# Nanobody swaps against the UPF0122 protein GX395_02525

The target was the UPF0122 protein GX395_02525 from Bacillota, possibly just one domain of it. Nothing here was measured: the structures were predicted by computer, and the effect of each swap was inferred from those predictions.

Target sequence: MDDLARRALRYDFYGSLLTEKQRQYYDLYFQQDLSLGEISELQGISRTAVYDLLKRTDEALLQYEEKLGLVQKYLAGQAVFQELKQKLEALKEKTAVATGDHSGLNTEISDLWQQVGELLQKLEDSW

Starting nanobody: EVQLVESGGGVVQPGGSLRLSCVASRIDIRFLDVAWYRQTPGNQRDWLATIRHNGKTIYADSVKGRFTVSRDNAKNTVYLQMNSLRPEDTALYYCRDDYFSYWGQGTLVTVSS

The two are predicted to dock like this:
């Protein structure tokens, strides 16, 4: 996960904890890709003031993550879900080979795999 | 004072590669758009590449496909990777953000056969 993706996740998780002014400036710079000069003109303050506000806002988001760890927990959970999905797909393939195509056991195994897949999706979506 | 300092220049053969470094002090490159320029004697500085604060990269046609700009936030450094160097790439190379820094001393790249 690169630095830009981690910054975006911190904003997704903690943006509601920022002031409206902090969110407004952060959106203009990082989401809408305006320059410091463009924001300075729009908001009527110096480029240095815009820079200082953005830096303090990013530091606040980093501090929230340092204390709460939600981004790290989310990323760790996604890695576990992906590994589980891979292992279940491998198990599905092995059971299909072992049981053959025409047994009633194949139908029961196929239904169980569908149910497991649905439960995994529900668990992943709860994040 | 806010400074961006260039280094990594040298002498290389045509077809060779070099990586230039642009180290920032007293300002955080995460919040900067940083551009690379080069200058030959008697000419204006030519823009080569920019890395935006959102990570987007933009290149002049003359270097597209050969040069790559990147950054390392932990080292507060922007890089210019120059591949497939040609004698016409011989120049003094500069980095600068558009808002806070002044032109530095530059770093000399010489491509000689």
């Amino acid at each position: 996960m690169d630095d830009l993706a981690r910054r975006a996740l911190r904003y997704d998780f903690y943006g509601s904890l920022l002031t409206e002014k902090q969110r407004q400036y952060y959106d203009l710079y990082f989401q809408q890709d305006l320059s410091l000069g463009e924001i300075s003109e729009l908001q009527g303050i110096s480029r240095t003031a815009v820079y200082d506000l953005l830096k303090r806002t990013d530091e606040a988001l980093l501090q929230y993550e340092e204390k709460l760890g939600l981004v790290q927990k989310y990323l760790a959970g996604q890695a576990v879900f992906q590994e589980l999905k891979q292992k279940l797909e491998a198990l599905k393939e092995k059971t299909a080979v072992a049981t053959g195509d025409h047994s009633g056991l194949n139908t029961e195994i196929s239904d169980l795999w569908q149910q497991v897949g649905e439960l995994l999706q529900k668990l992943e979506d709860s994040w | 004072e806010v400074q961006l300092v260039e280094s990594g220049g040298g002498v290389v053969q045509p077809g060779g590669s070099l990586r230039l470094s642009c180290v920032a002090s007293r300002i955080d490159i995460r919040f900067l758009d940083v551009a690379w320029y080069r200058q030959t004697p008697g000419n204006q500085r030519d823009w080569l590449a920019t890395i935006r604060h959102n990570g987007k990269t933009i290149y002049a046609d003359s270097v597209k496909g050969r040069f790559t700009v990147s950054r390392d936030n932990a080292k507060n450094t922007v890089y210019l990777q120059m591949n497939s160097l040609r004698p016409e790439d011989t120049a003094l190379y500069y980095c600068r953000d558009d808002y806070f820094s002044y032109w530095g001393q530059g770093t000399l790249v010489t491509v000689s056969s």

Residues are numbered sequentially along each chain, without an antibody numbering scheme.

The starting design sat on a mostly helical surface. In CDR1, binder F31 lay against target F30, Y51, L54, K55 and D58, with a backbone hydrogen bond to target Y29. Binder I27 and D28 met target Y51, and binder R30 formed a salt bridge with target D58. In CDR2, binder R52, H53 and N54 converged on D33 in a target loop. In CDR3, binder Y99 and F100 rested on target L36 and R47, with F100 also reaching T48 and Y51. The framework's N73 hydrogen-bonded to target D3.

Each mutant was made from the running best, initially this design, and compared with it. All swaps were in the binder.

## 1. N54Q

Predicted binding strength for the N54Q variant was about level with the running best. In CDR2, N54 had hydrogen-bonded to target D33. The longer glutamine lay against target F30 and D33 and bonded to the F30 backbone instead, apparently an even trade. The starting design stayed in place.

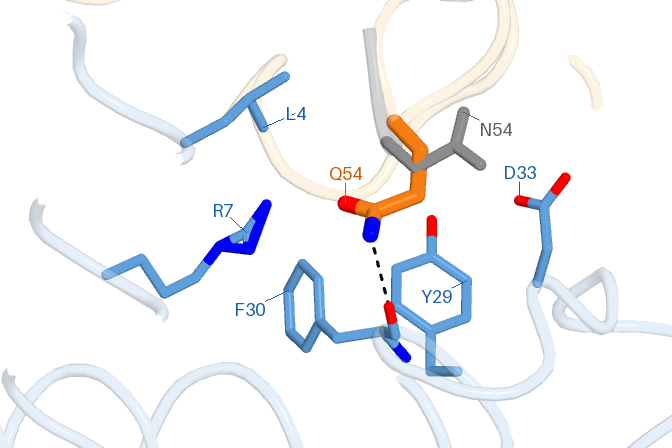
N54Q beside target Y29, F30 and D33, with the old side chain in gray, the new one in orange and target residues in blue. Here and below, any dashes link polar atoms that lie close in one sampled model; some don't hold up in repeat predictions, and the text doesn't count them.

## 2. D28G and Y99F

The D28G, Y99F variant looked like a worse binder in the prediction, and was dropped. In CDR1, D28 had made a backbone hydrogen bond to target Y51, while Y99 in CDR3 had bonded to target S35. The mutant could not be placed reliably. Glycine may have loosened CDR1, and phenylalanine lacks tyrosine's hydroxyl, but the two effects could not be separated.

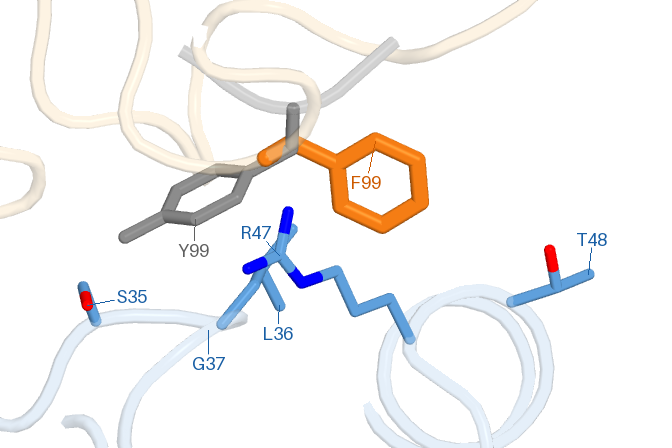
Y99F with target S35, L36, R47 and T48.

## 3. R30I and N54K

The predicted outcome of R30I with N54K was a large gain in binding. In CDR1, the salt bridge from R30 to target D58 gave way to an isoleucine nestled against target L4, R7 and F30, with a backbone hydrogen bond to target Y29. In CDR2, K54 lay along target F30 and D33 and bonded to the F30 backbone.

Elsewhere, hydrogen bonds from binder D28 to target Y51 and from binder H53 to target Y29 were lost, as was the salt bridge from binder R52 to target D33. The new nonpolar packing plausibly outweighed these losses, although neither swap could be credited alone. Both were carried forward in the new running best.

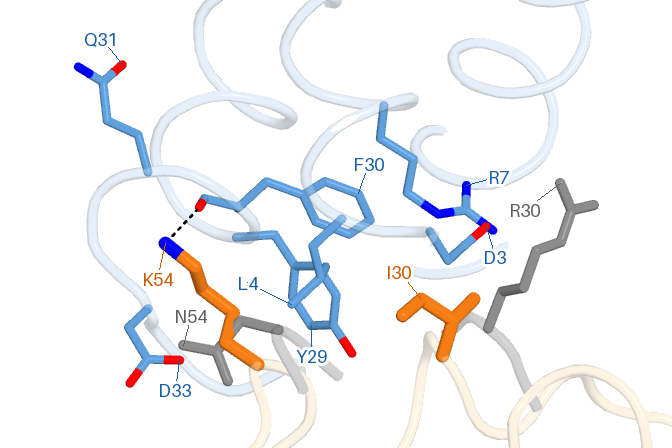
R30I and N54K among target L4, R7, Y29, F30 and D33.

## 4. H53Q

Binding strength for the H53Q variant was computed to be far lower than for the running best. This CDR2 histidine had lain against target Y29 and D33, hydrogen-bonding to D33 and the Y29 backbone. Glutamine only rested on Y29, and binder L32 lost its backbone bond to that residue. A flexible amide apparently could not reproduce the fit of the compact polar ring, so H53 stayed.

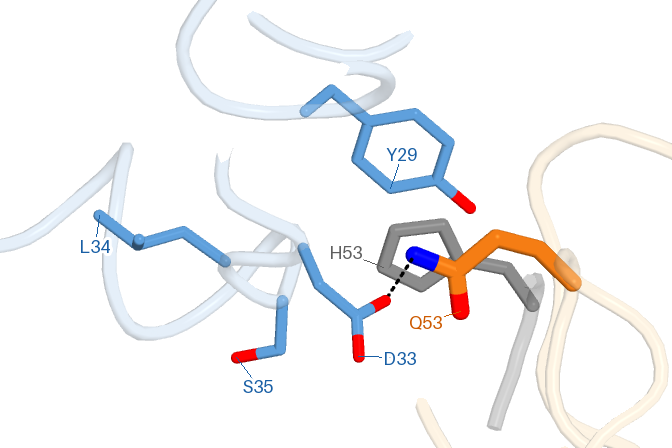
H53Q with target Y29, D33, L34 and S35.

## 5. I29L and Y99F

The I29L, Y99F variant was modelled as a much worse binder and was set aside. Neither residue at CDR1 position 29 held a lasting contact with the target. In CDR3, F99 kept the tyrosine's packing and backbone bond with target R47 and added target L36 and G37. Binder I30, however, slipped off target F30. Leucine may have reshaped CDR1 from within, but the pairing left the cause open.

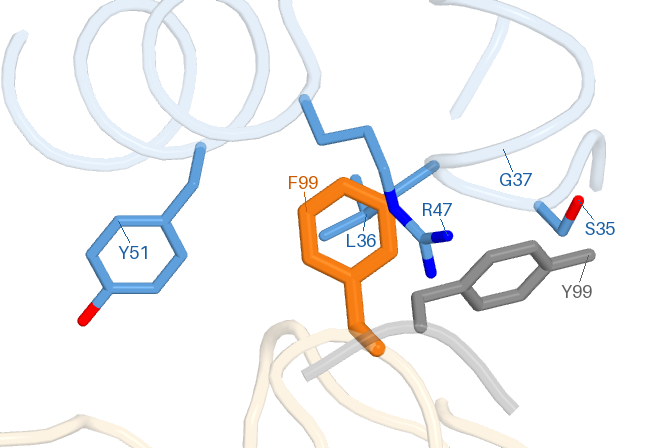
Y99F with target L36, G37 and R47.

## 6. F100E

The computed outcome of F100E was a gain in binding. Although F100 in CDR3 had touched the target in the starting design, it no longer did so consistently, and neither did the glutamate. Direct contacts therefore did not explain the gain. A negative charge near target R47, or the removal of an unused hydrophobic ring, might have helped. E100 joined the running best.

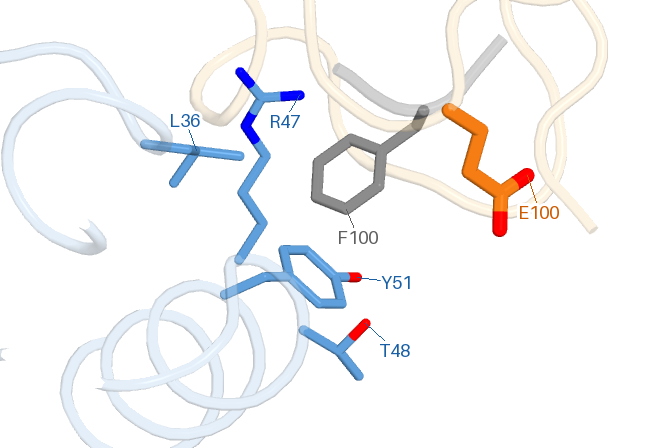
F100E with target L36, R47, T48 and Y51.

## 7. R26H and H53Y

Predicted binding strength for the R26H, H53Y variant fell far below the running best. R26 in CDR1 had only grazed target Y51, whereas H53 in CDR2 had hydrogen-bonded to target Y29 and D33. The mutant had no dependable placement. A tyrosine too large for the histidine's site seemed the likelier cause, though R26H could have contributed. Neither swap was kept.

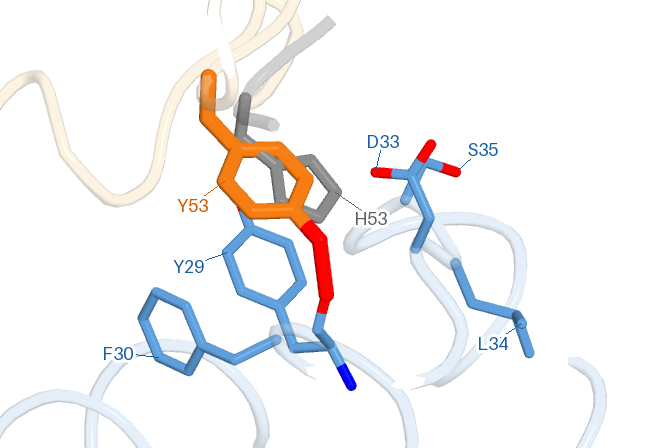
H53Y with target Y29, F30 and D33.

## 8. R52F

The R52F variant looked like a far worse binder in the model. In CDR2, R52 had hydrogen-bonded to the backbone of target D33 and formed a salt bridge with target E38. Phenylalanine found no stable contact, and binder H53 lost its bond to D33, although binder K54 gained a salt bridge there. A nonpolar ring probably suited this acidic stretch poorly, and it was not retained.

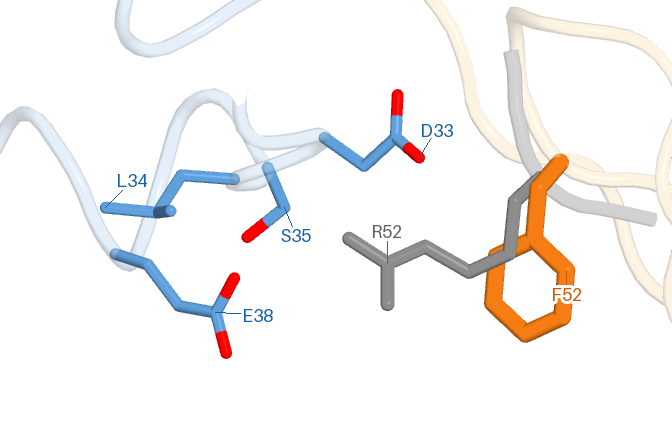
R52F with target D33, L34, S35 and E38.

## 9. D98K

The expected outcome of D98K was a loss of binding. D98 in CDR3 had merely brushed target S35, L36 and R47, and lysine made no lasting contact. Its neighbour, binder Y99, moved off target L36, T48 and Y51 and onto G37. Reversing the charge near target R47 may have unsettled the loop. D98 stayed.

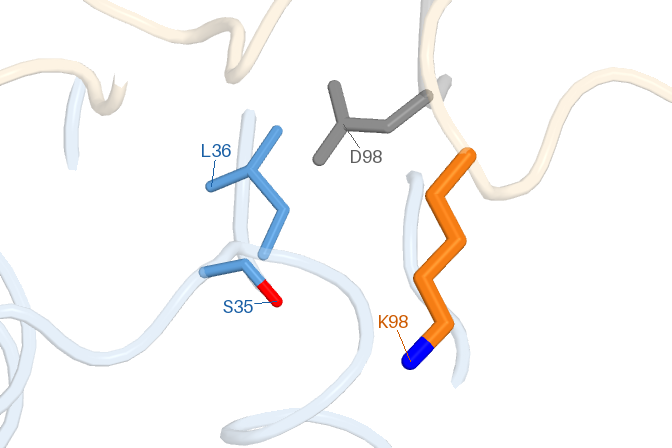
D98K with target S35 and L36.

## 10. H53R

Binding strength for the H53R variant was predicted to be much lower than for the running best. Arginine kept the histidine's hydrogen bonds to target Y29, formed a salt bridge with target D33 and reached the backbone of target L34. Yet in CDR1, D28 lost a salt bridge that it held with target R7 in the running best, and I30 left target F30. The longer side chain may have made its local contacts at the expense of the overall fit. The swap was discarded.

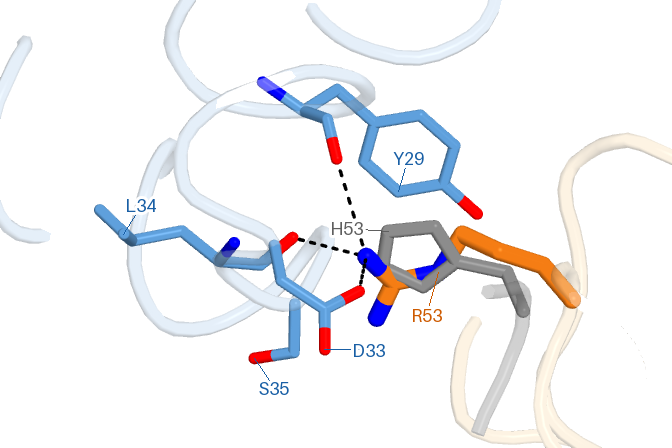
H53R with target Y29, D33, L34 and S35.

## 11. Y99Q

The Y99Q variant came out as a worse predicted binder. In the running best, this CDR3 tyrosine spread across target L36, R47, T48 and Y51 and hydrogen-bonded to T48. Glutamine bonded to target S35, but of that broad patch it covered only R47. The ring's surface probably mattered more than a replacement hydrogen bond, and Y99 remained.

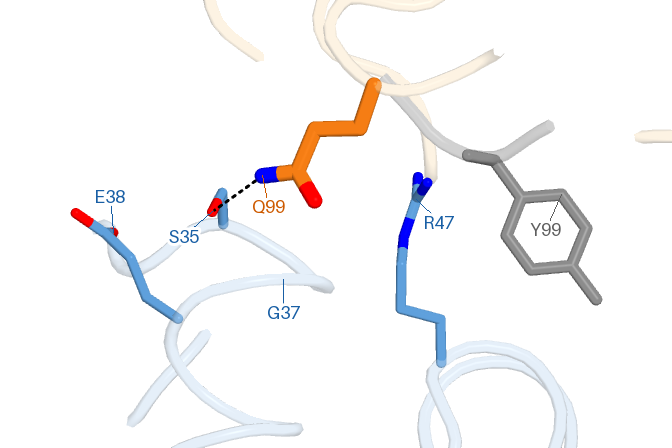
Y99Q with target S35, G37 and R47, the old binder laid onto the new pose.

## 12. R52H

The modelled outcome of R52H was a loss of binding. Histidine kept the arginine's hydrogen bond to the target D33 backbone and rested on D33, but lost the salt bridge to target E38. As with R52F, binder K54 gained a salt bridge to D33 while binder H53 lost its bond there. A ring at position 52 seemed to disturb its CDR2 neighbour. The running best was unchanged.

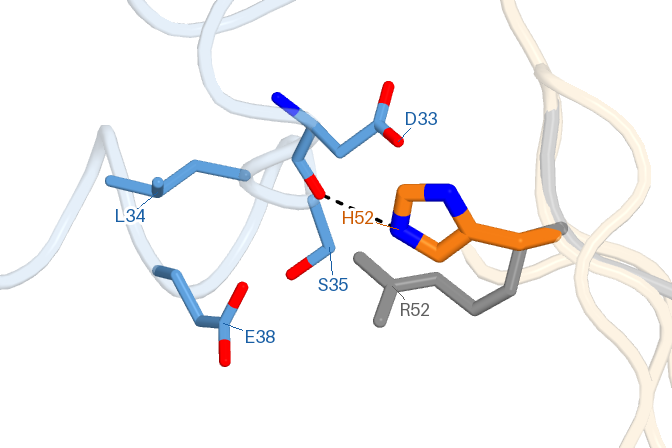
R52H with target D33, S35 and E38.

## 13. H53M

Computed binding strength for the H53M variant was far below the running best. Methionine lay against target Y29 and F30 but made none of the histidine's hydrogen bonds. Binder D28 again parted from target R7, and binder I30 from target F30. Together with the glutamine and arginine results, this suggested that the site needed both histidine's shape and its polarity. H53 was retained.

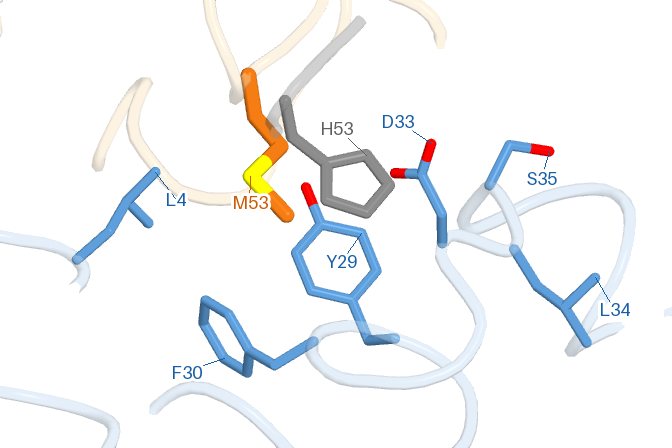
H53M with target L4, Y29, F30 and D33.

## 14. F31N

The F31N variant was predicted to be a much worse binder. F31 in CDR1 had sat among target F30, Y51, L54, K55 and D58, with its backbone bonded to target Y29. Asparagine held none of this, and the whole binder shifted, pulling its I27 off target Y51 and its D28 and I30 off target R7. The phenyl ring evidently served as an anchor that a small polar side chain could not replace. The swap was dropped.

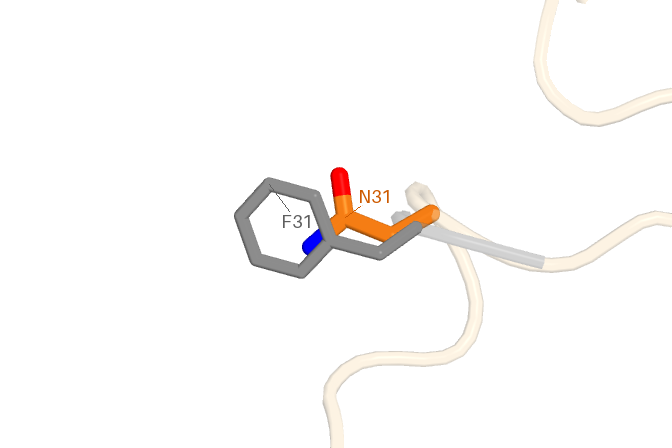
F31N with the old binder laid onto the new pose and no target residue close enough to be drawn.

## 15. I30R and D98E

The predicted outcome of I30R with D98E was a large loss of binding. Restoring arginine in CDR1 removed the isoleucine that had fitted against target L4, R7 and F30, while D98E lengthened a CDR3 side chain that only skimmed the target. No trustworthy pose emerged. Losing the isoleucine seemed the more probable cause, but it was not tested alone here. Neither swap went forward.

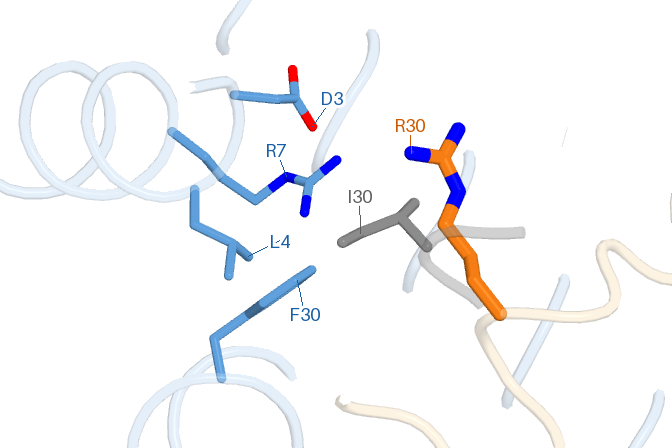
I30R with target D3, L4, R7 and F30.

## 16. R52K

Binding strength for the R52K variant was predicted to be higher than for the running best. Lysine kept the hydrogen bond to the target D33 backbone and lay against D33, giving up the salt bridge to target E38. Histidine had made the same contacts and fared worse, so these alone did not explain the gain. Unlike the rings, this flexible, positive side chain left the bond from binder H53 to D33 intact, which may have mattered. K52 entered the running best.

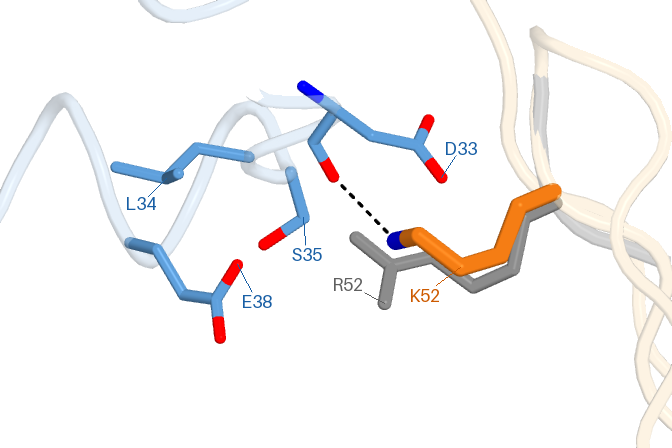
R52K with target D33, S35 and E38.

## 17. I30Y

The I30Y variant looked like a far worse binder in the prediction. Isoleucine had fitted against target L4, R7 and F30, whereas tyrosine made only glancing contact with target R7 and D58. Binder D28 lost its salt bridge to R7, binder L32 its backbone bond to target Y29, and binder K52 its packing against target D33. The ring probably had the wrong shape for this patch, so I30 stayed.

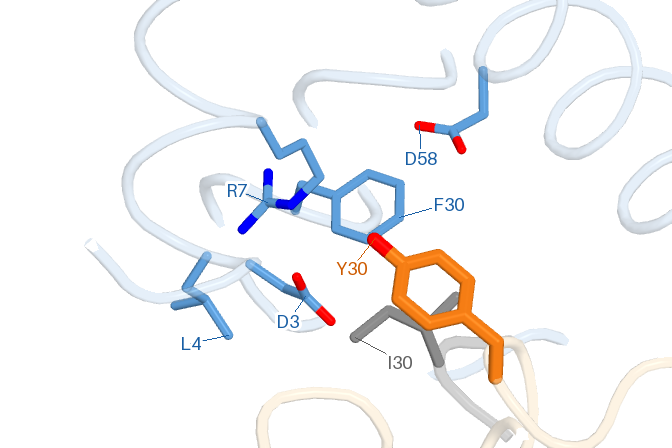
I30Y with target L4, R7, F30 and D58.

## 18. I27V and I30L

The computed outcome of I27V with I30L was a large loss of binding. Within CDR1, V27 still rested on target Y51, but L30 kept only target R7, losing L4, F30 and the backbone bond to Y29. Binder D28 traded its salt bridge with target R7 for a backbone bond to target Y51. This pointed to isoleucine's particular branching at position 30, without excluding an effect of I27V. Both swaps were discarded.

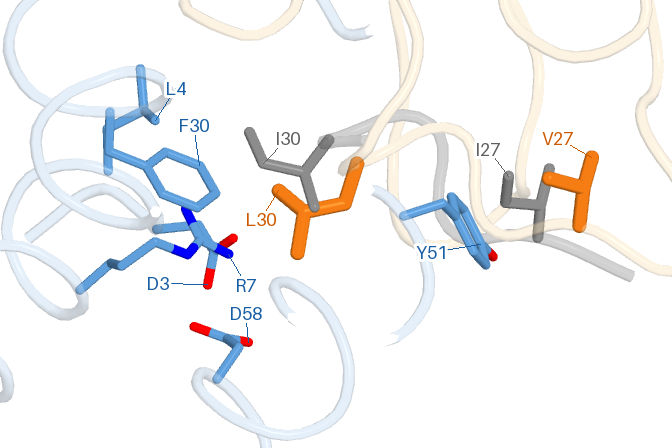
I27V and I30L with target L4, R7, F30 and Y51.

## 19. F31M

Predicted binding strength for the F31M variant was far lower than for the running best. Methionine kept the backbone bond to target Y29 and touched target F30, Y51 and L54, but no longer reached K55 or D58. Nearby, binder I30 lost its hold on target Y29 and F30, and binder D28 its salt bridge to target R7. Hydrophobicity alone seemed insufficient without the broad, rigid ring, and F31 was kept.

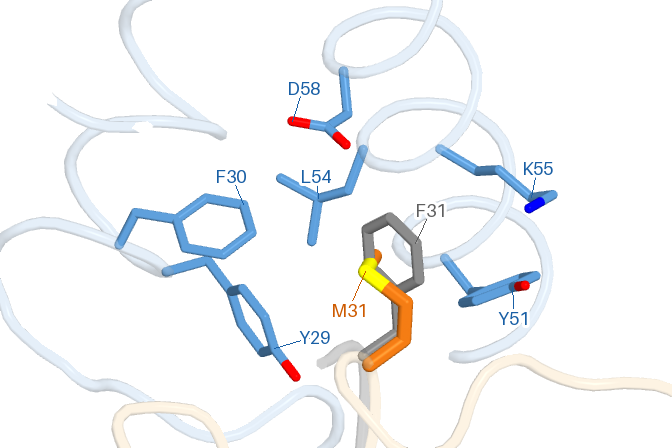
F31M with target Y29, F30, Y51, L54, K55 and D58.

## The resulting design

The best design overall was mutant 16, carrying R30I, R52K, N54K and F100E. It was predicted to bind far better than the starting design, with a confidently modelled interface.

Final sequence: EVQLVESGGGVVQPGGSLRLSCVASRIDIIFLDVAWYRQTPGNQRDWLATIKHKGKTIYADSVKGRFTVSRDNAKNTVYLQMNSLRPEDTALYYCRDDYESYWGQGTLVTVSS

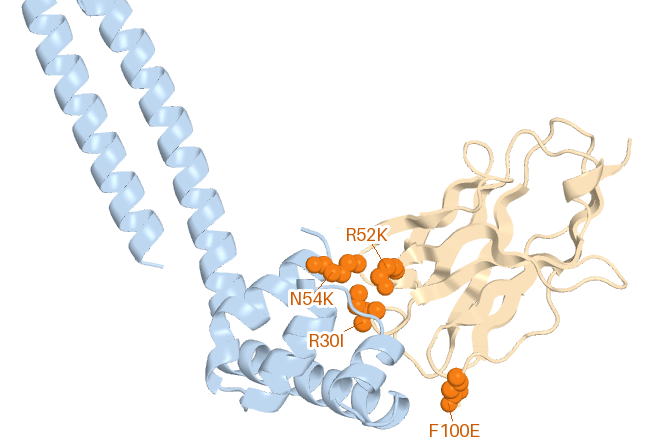
The whole final complex, with the target in pale blue, the binder in pale orange and side chains that differ from the start as orange spheres.

## What this target wants from a binder

The predictions favored a closely fitted hydrophobic pair in CDR1: phenylalanine at binder position 31, against target F30, Y51, L54, K55 and D58, and isoleucine at 30, against target L4, R7 and F30. Backbone bonds from binder positions 30 to 32 held target Y29, while binder I27 rested on target Y51. The salt bridge from binder D28 to target R7 vanished in many poorer mutants and may have marked a well-seated loop.

Around target Y29 and D33, they favored the compact polar ring of histidine at binder position 53, flanked by lysines. The lysine at 52 won on its own, whereas that at 54 arrived only alongside I30. In CDR3, they favored tyrosine at 99, covering target L36, R47, T48 and Y51, with acidic neighbours at 98 and 100 despite their scant direct contact.

The changes to avoid, by these predictions, were rings at binder position 52, lysine at 98, glutamine at 99, and every tested replacement of I30, F31 or H53. Even chemically similar side chains and added salt bridges went with weaker predicted binding when neighbouring contacts gave way.